Researcher: The target is a pyrin domain-containing protein from Characoidei, possibly just one domain of it, and the binder is an antibody Fv.

Target: MNIYSDYYTALEELNAEELKRFQWHLVQGVLDGKPPMAKVKVEGVSLDETVTQLMQFYDDKVAVNVTMTALRRMNQNQLARQLDQVLISGNGPPSSPSVTCNP

Starting design: VH: EVQLQQSGPELVKPGASVKMSCKASGYTFTDSYMHWVKQKPGQGLEWIGYIDPDNGYTKYNEKFKGKATLTSDKSSSTAYMELSSLTSEDSAVYYCARGFKEAYWGQGTLVTVSA VL: DIVMTQSPATLSVTPGDRVSLSCRASQSVRKLFHWYRQKSHESPRLLIKYATTLASGIPSRFSGSGSGSDFTLSINSVEPEDVGVYYCQNLYGTPYTFGSGTKLEIK

The two are predicted to dock like this:
């Protein structure tokens, strides 16, 4: 699993209007107990900048949960499931030295 | 303040195993992946792998599969790496690093493999 | 594996010089790219995150530019404390590879 680039895979399926709606959700706030992103950081910026701002603002795993939740709220459940499966599908037993799963 | 405190230096014989620790404080341990990096004396940096401390998921650089084993204990906010079947090529400083947002690094654990 | 190629291998400068360090990725890493400095007997320290963003506590004389496969770290007026080895890192794909480093030294 590629923690950081898998956002691009999920988010590249969004058209320009959908990317703006995704950015709007980031500004509104996505997860309880985590601050929303500042409007100036994400409004109107490219996909690449959206991903880097997201990763800069949240801890790694929080950023994934924010992204999955925002996509689900946009009725983008297939993209959200794809990202979720990438994060957990490479797993073997937690103590195993060698087992990973690909999505 | 974020801190990653690593266990002390290890002097070990070839063929043995060593397990080192990385204790995290100052942030929510389960909110970030923990990465491990190798640096041989006077050389560059090699990424070993990461662990998801919430569920134990690991991803390894193929080069280190079978050599390194990553585990963690969320009740103590501690990540571990075990190196097996040690050779002189394993003599290095090993770093733990919290995710890439702020890229906090531990102070390193020196492993010396000597006959 | 994404290969990160740094140049030059060693850079000898006078304090006050403006310098640029290069890192080239073997394929696009977009902006998923970090710069570090490692001083002697220390852990690496993040300087520039996501190609262009100055890390917390890093002096403004440091800057990063680039996207895709060609990246530059700039120091607009080198200070003696800037001596060390500078590493770039791919964050796009596993393994999250590092460059071989650029050693910065004072003449």
């Amino acid at each position: 699993m590629n923690i950081y680039s898998d956002y691009y895979t999920a988010l590249e399926e969004l058209n320009a209007e959908e990317l703006k709606r995704f950015q709007w959700h980031l500004v509104q706030g996505v997860l309880d107990g985590k601050p929303p992103m500042a409007k100036v950081k994400v409004e109107g910026v490219s996909l690449d900048e959206t991903v880097t701002q997201l990763m800069q603002f949240y801890d790694d795993k929080v950023a994934v949960n924010v992204t999955m939740t925002a996509l689900r709220r946009m009725n983008q459940n297939q993209l959200a499931r794809q990202l979720d499966q990438v994060l957990i599908s490479g797993n073997g037993p937690p103590s195993s030295p060698s087992v990973t799963c690909n999505p | 303040e974020v801190q990653l405190q690593q266990s002390g230096p290890e002097l070990v014989k070839p063929g043995a195993s060593v397990k080192m620790s990385c204790k995290a404080s100052g942030y929510t341990f389960t909110d970030s992946y923990m990465h491990w990096v190798k640096q041989k004396p006077g050389q560059g940096l090699e990424w070993i792998g990461y662990i998801d401390p919430d569920n134990g998921y690991t991803k390894y650089n193929e080069k280190f599969k079978g050599k390194a084993t990553l585990t963690s204990d969320k009740s103590s906010s501690t990540a571990y790496m075990e190196l097996s079947s040690l050779t002189s090529e394993d003599s290095a400083v090993y770093y733990c690093a919290r995710g890439f947002k702020e890229a906090y690094w531990g102070q390193g654990t020196l492993v010396t493999v000597s006959a | 594996d994404i290969v990160m190629t740094q140049s030059p291998a060693t850079l000898s400068v006078t304090p006050g010089d403006r310098v640029s360090l290069s890192c080239r990725a073997s394929q696009s890493v977009r902006k998923l790219f970090h710069w570090y400095r490692q001083k002697s007997h220390e852990s690496p320290r993040l300087l520039i995150k996501y190609a262009t963003t100055l890390a917390s506590g890093i002096p403004s004389r440091f800057s990063g530019s680039g996207s895709g496969s060609d990246f530059t770290l700039s120091i607009n007026s080198v200070e003696p404390e800037d001596v060390g080895v500078y590493y770039c890192q791919n964050l796009y794909g596993t393994p999250y590879t590092f460059g071989s480093g650029t050693k910065l030294e004072i003449k």

Where is the site?

Modeller: It spans the target's N-terminal stretch, M1 to E12, and a largely helical region from D48 to V62. Numbering is sequential along each chain, including VH and VL. All structures and outcomes here are computed, with no experimental check.

Researcher: Take K to L at position 31 of VL, where lysine forms a salt bridge with target E49. Does this reduce predicted binding?

Modeller: No, it increases it. Leucine packs against target D48 and T52, and VL R30 also settles against D48. Close packing probably outweighs an exposed salt bridge. This becomes the best design so far.

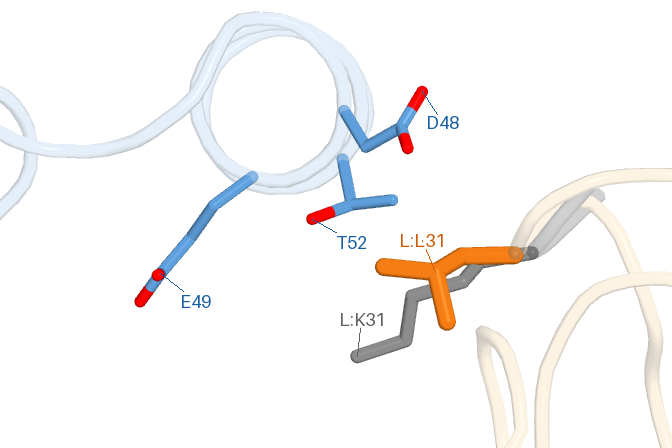
K to L at VL position 31 near target D48, E49 and T52, with the old side chain gray, the new orange and target residues blue. Here and below, any dashes link polar atoms that lie close in one sampled model; only those that persist from model to model count as bonds in the text.

Researcher: Next are Y to D at VH position 33, Y to T at VL position 92 and T to N at VL position 94. The originals touch target I3, D60 and K61; S5; and N2, respectively. True or false: these would boost predicted affinity.

Modeller: False; it falls sharply, and no reliable pose emerges. Aspartate beside target D60 may be repelled, but the edits cannot be separated.

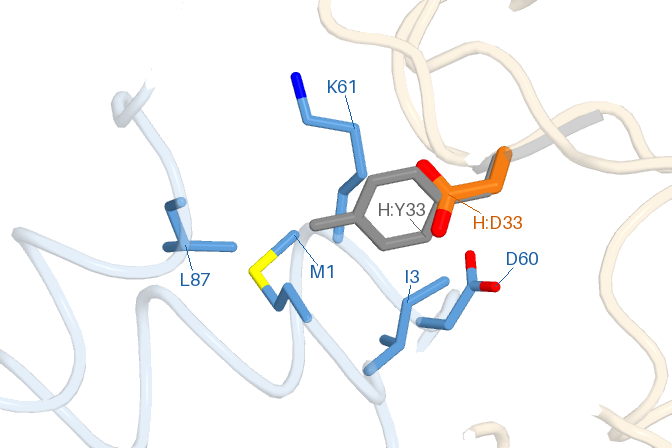
Y to D at VH position 33, overlaid on the earlier pose, near target I3, D60 and K61.

Researcher: In VH, take G to F at position 99 and A to P at position 103. The glycine's backbone hydrogen-bonds to target Y4; the alanine has no stable contact. Characterise the predicted outcome.

Modeller: Improved binding. Neither new residue holds the target, but VH F100 gains packing against target M55 and D60, and VH K101 a backbone hydrogen bond with M55. The pair may reshape CDR-H3. Both edits carry forward.

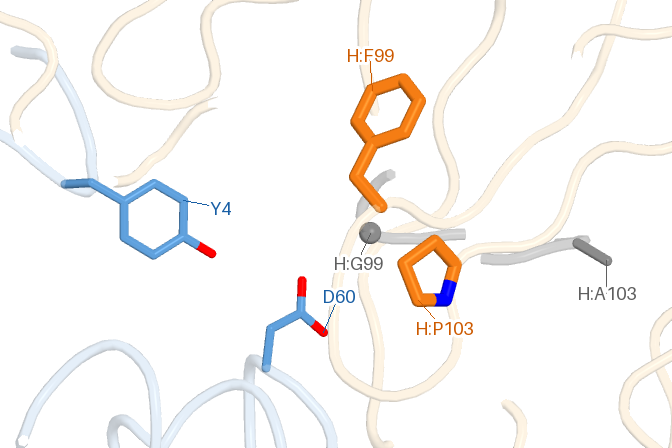
G to F at VH position 99 and A to P at 103, with target Y4 and D60.

Researcher: Now D to E at VH position 52, K to Y at VH position 101 and T to Y at VL position 94. The originals respectively pair with target K61, lie along M55 to D59 and hydrogen-bond to N2. True or false: these would cost predicted binding.

Modeller: True, a great deal. VH E52 keeps the salt bridge and VH Y101 the contacts, but VL Y94 trades hydrogen bonds for packing on target M1 and N2. The pose shifts and CDR-H1 loses hydrogen bonds, perhaps through crowding.

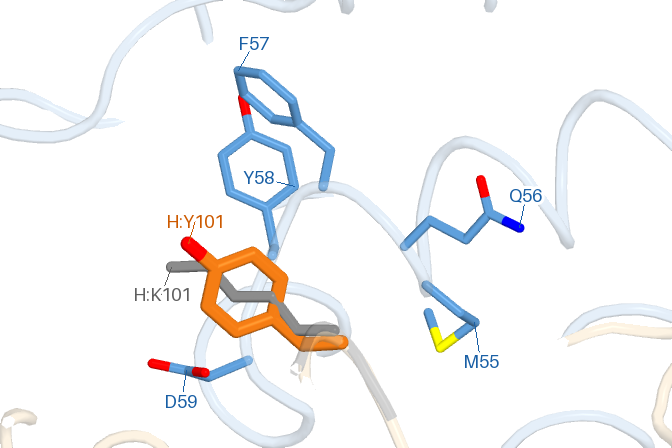
K to Y at VH position 101, beside target M55 to D59.

Researcher: Consider D to N at VH position 31, F to A at VH position 100 and F to V at VL position 33. The aspartate pairs with target K34 but sits near acidic D59. VH F100 touches Y4, M55 and D60; VL F33 has no lasting contact. Is predicted binding improved or worsened?

Modeller: Improved. VH N31 loses the salt bridge but adds a backbone hydrogen bond with target D60. VH A100 keeps only Y4, which VH H35 now packs against and hydrogen-bonds to, while VL V33 stays off the interface. Less repulsion and less bulk may both help. All three edits enter the best design so far.

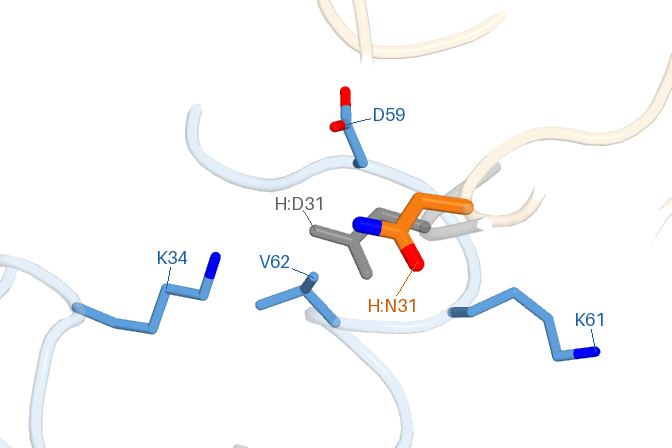
D to N at VH position 31, near target K34, D59, K61 and V62.

Researcher: Take Y to H at VH position 57, plus L to H at position 32 and T to Y at position 94 of VL. The originals touch target M1; Y4 and S5; and N2. True or false: predicted binding changes very little.

Modeller: False; it deteriorates. VH H57 leaves target M1, VL H32 hydrogen-bonds to Y8, and VL Y94 swaps N2 for I3. VH H35 loses Y4, suggesting a disturbed fit around the N-terminus.

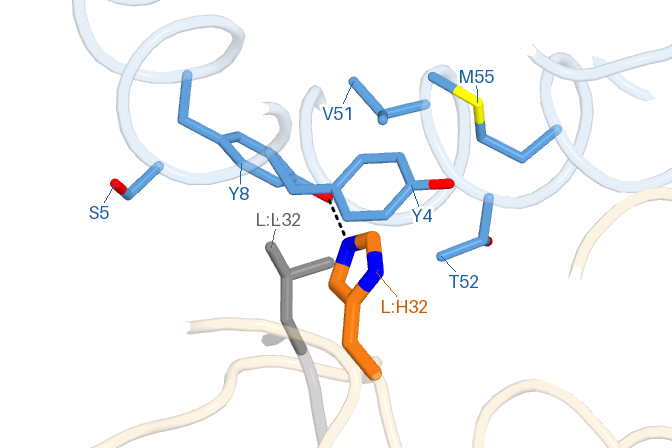
L to H at VL position 32, near target Y4, S5 and Y8.

Researcher: In VH, take S to M at position 32, D to S at position 52 and K to Q at position 101. The serine grazes target D59 to K61; the others form salt bridges with K61 and D59, respectively. Does this reduce predicted binding?

Modeller: Yes, greatly, leaving no trustworthy pose. Removing both charge pairs is a plausible cause, though methionine's bulk could contribute.

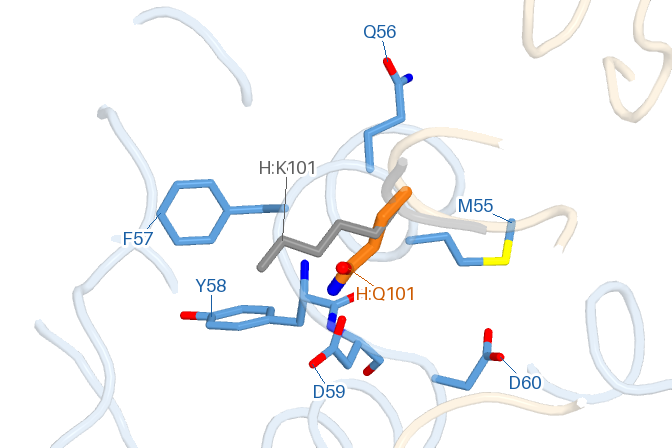
K to Q at VH position 101, overlaid on the earlier pose, beside target M55 to D60.

Researcher: Next are D to N at VH position 54, which pairs with target K61, and Y to W at VL position 96, which hydrogen-bonds to I3's backbone and packs against Y4. True or false: these would boost predicted affinity.

Modeller: False; it goes down. VH N54 only brushes K61, and VL W96 packs on I3 and Y4 without the hydrogen bond. Either polar loss could matter.

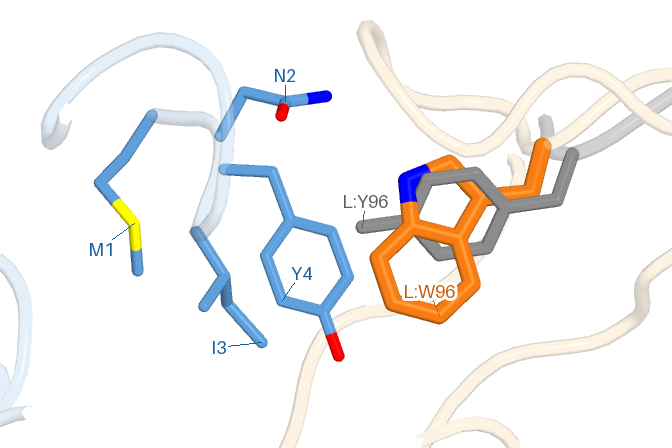
Y to W at VL position 96, beside target M1 to Y4.

Researcher: Characterise the predicted outcome of K to R at VH position 101, which lies along target M55 to D59, with L to K at VL position 32, which packs on Y4 and S5.

Modeller: Severely impaired binding. Arginine keeps lysine's contacts and adds a hydrogen bond to target F57's backbone. VL K32 reaches Y4's backbone and Y8, but VL L31 loses T52 and VL Y50 loses M55. A charge in this greasy patch is the likelier culprit, though it isn't isolated.

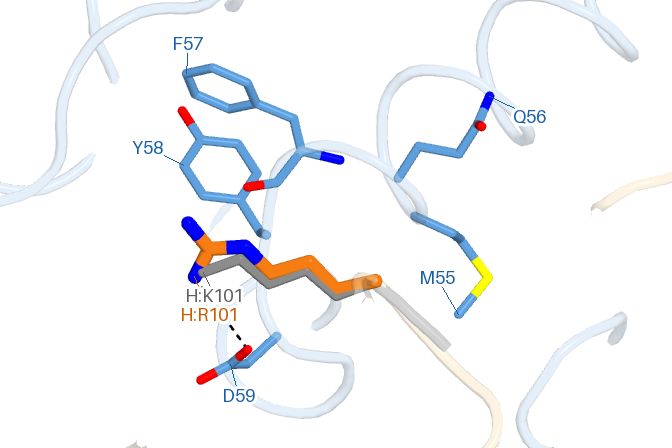
K to R at VH position 101, beside target M55 to D59.

Researcher: Take F to V at VH position 99, which only skims target Y4. True or false: this would cost predicted binding.

Modeller: True, binding is lost. Valine makes no lasting contact, VH H35 loses target Y4, and VH N31 loses its backbone bond with D60. Phenylalanine probably helps indirectly, by bracing its neighbours.

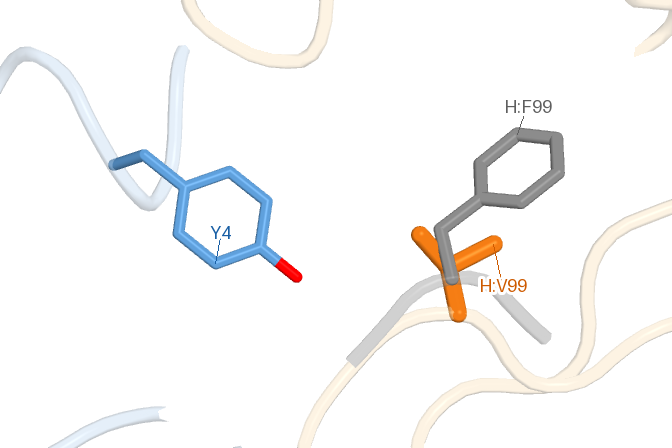
F to V at VH position 99, with target Y4.

Researcher: Can you tell me whether L to R at VL position 91, which packs against target Y4, improves or worsens predicted binding?

Modeller: It worsens it greatly. Arginine packs against and hydrogen-bonds to Y4, but VH H35 loses its hold there. The pocket probably accommodates a long, charged side chain poorly.

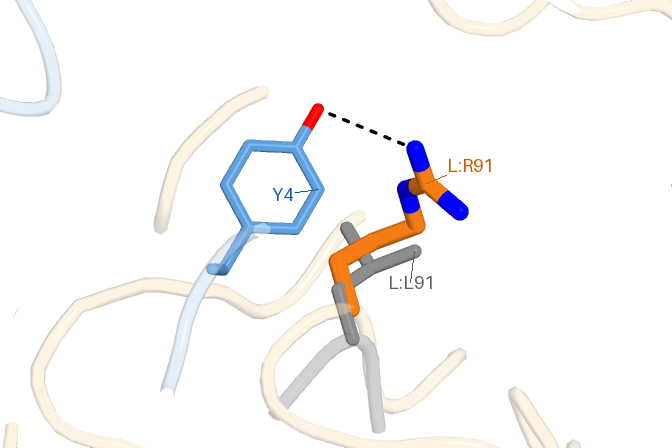
L to R at VL position 91, with target Y4.

Researcher: In VH, take R to H at position 98 and K to T at position 101. Both originals form salt bridges with target D59. True or false: predicted binding changes very little.

Modeller: False; it deteriorates. Histidine loses contact, while threonine packs on target Q56 and hydrogen-bonds to the M55 and Y58 backbones. D59 loses its positive partners, which likely explains the drop.

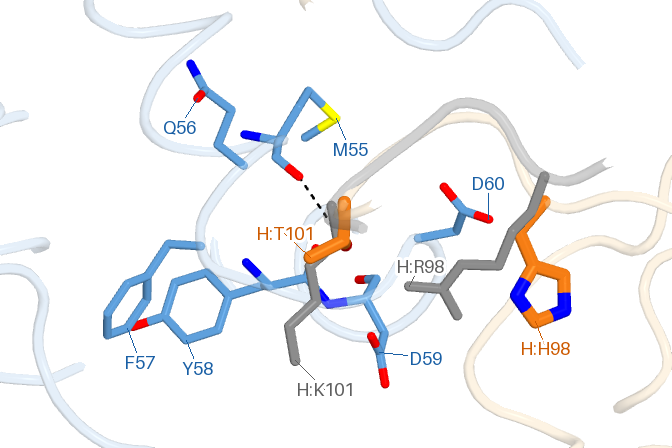
R to H at VH position 98 and K to T at 101, beside target M55 to D60.

Researcher: Consider Y to V at VH position 50, which holds target M1 and I3, and R to I at VL position 30, which packs on Y8 and pairs with E12 and D48. Does this reduce predicted binding?

Modeller: Yes. Valine keeps only I3, losing a hydrogen bond to M1's backbone. Isoleucine packs on Y8 and D48 but cannot form salt bridges. Packing alone seems a poor substitute.

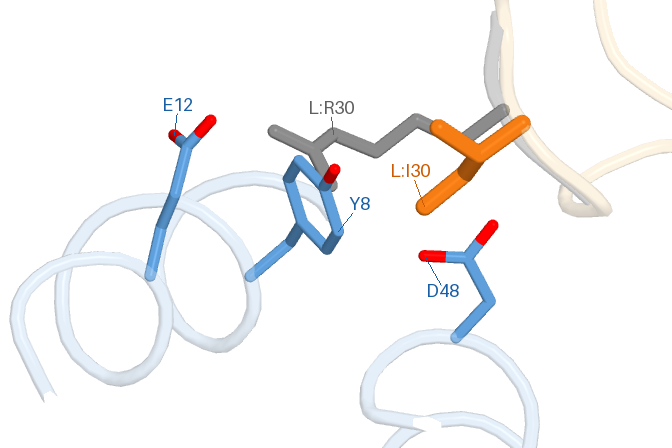
R to I at VL position 30, near target Y8, E12 and D48.

Researcher: In VL, take R to V at position 30 and L to M at position 32, which hold target Y8, E12 and D48, and Y4 and S5, respectively. True or false: these would boost predicted affinity.

Modeller: False; it drops steeply. Valine touches only D48, methionine trades S5 for M55, and VH H35 loses Y4. The missing salt bridges and altered packing may both count.

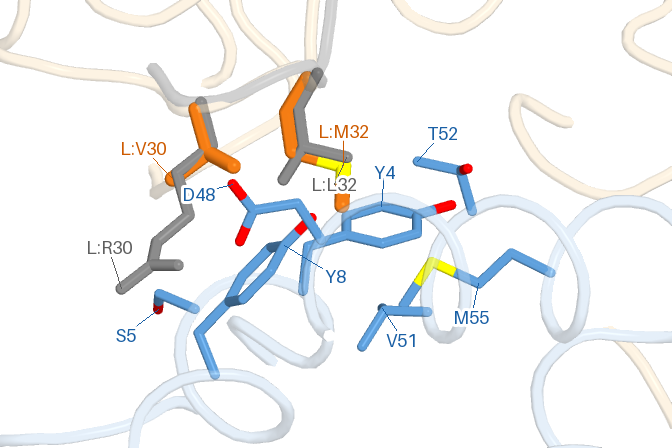
R to V at VL position 30 and L to M at 32, near target Y4, Y8, D48 and M55.

Researcher: Characterise the predicted outcome of Y to R at VH position 33, where tyrosine packs against target M1, I3, D60 and K61, and its backbone hydrogen-bonds to D60.

Modeller: Impaired binding. Arginine keeps I3 and the backbone bond and gains a salt bridge with D60, but VH H35 loses Y4. A charge may sit badly between target I3 and K61.

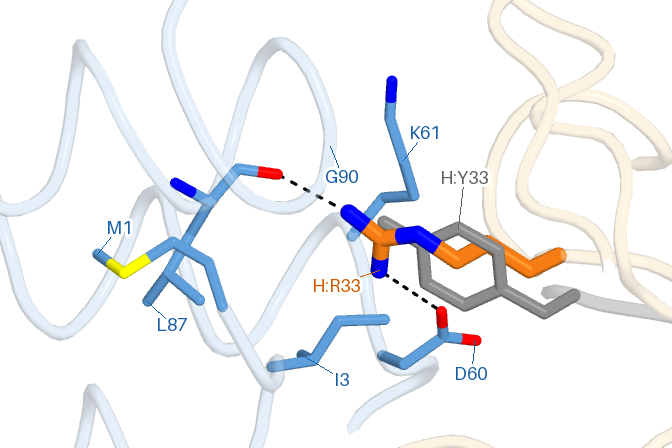
Y to R at VH position 33, near target I3, D60 and K61.

Researcher: Now Y to M at VH position 33, replacing that same tyrosine. True or false: this would cost predicted binding.

Modeller: False; binding is retained at about the same level. Methionine keeps target I3 and the backbone bond to D60, suggesting an uncharged, hydrophobic side chain suffices. The best design so far keeps tyrosine.

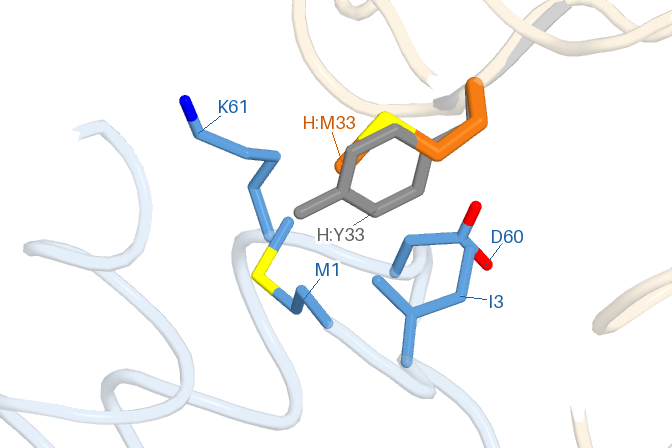
Y to M at VH position 33, with the old binder overlaid on the new pose, near target I3, D60 and K61.

Researcher: Take D to S at VH position 52, plus L to M at position 32 and Y to F at position 50 of VL. The originals touch target K61; Y4 and S5; and T52, M55 and Q56. Is predicted binding improved or worsened?

Modeller: Greatly worsened, with no dependable pose. Losing a salt bridge to K61 may contribute, but blame cannot be assigned.

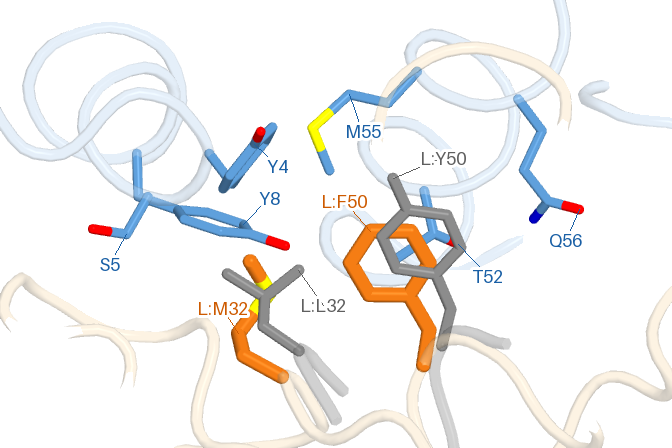
Y to F at VL position 50 and L to M at 32, overlaid on the earlier pose, near target Y4, T52, M55 and Q56.

Researcher: Which design is best overall?

Modeller: The one with N31, F99, A100 and P103 in VH, and L31 and V33 in VL. Its predicted binding is far better than the starting design's, and its modelled interface is confident.

Final design: VH: EVQLQQSGPELVKPGASVKMSCKASGYTFTNSYMHWVKQKPGQGLEWIGYIDPDNGYTKYNEKFKGKATLTSDKSSSTAYMELSSLTSEDSAVYYCARFAKEPYWGQGTLVTVSA VL: DIVMTQSPATLSVTPGDRVSLSCRASQSVRLLVHWYRQKSHESPRLLIKYATTLASGIPSRFSGSGSGSDFTLSINSVEPEDVGVYYCQNLYGTPYTFGSGTKLEIK

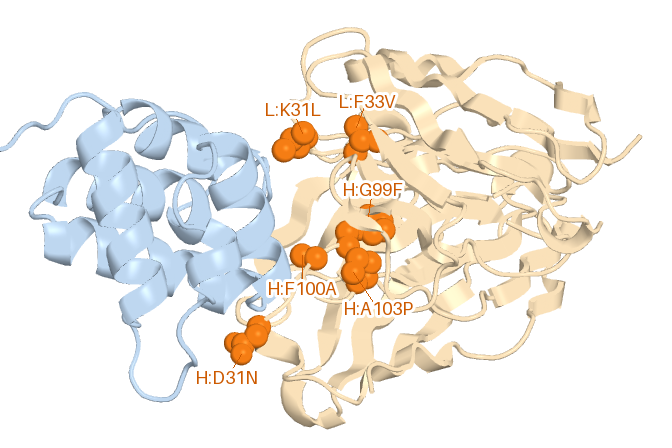
The final complex, with the target pale blue, the binder pale orange and side chains that differ from the start as orange spheres.

Researcher: What does this target want from a binder?

Modeller: The predictions favor a snug, uncharged pocket for target Y4, built from VH H35 and A100 and VL L32, L91 and Y96, with VH F99 apparently supporting it. They favor hydrophobic side chains at VH 33, against target I3, and VL 31, against T52. VH Y50 and VL T94 supply hydrogen bonds to the N-terminus.

Around that core, they favor complementary charges: VH D52 and D54 for target K61, VH R98 and K101 for D59, and VL R30 for E12 and D48. That evidence comes from combined edits, so individual contributions are uncertain. They disfavor removing those pairs or putting arginine at VL 91 or VH 33, where a new polar contact comes at the expense of the fit around Y4.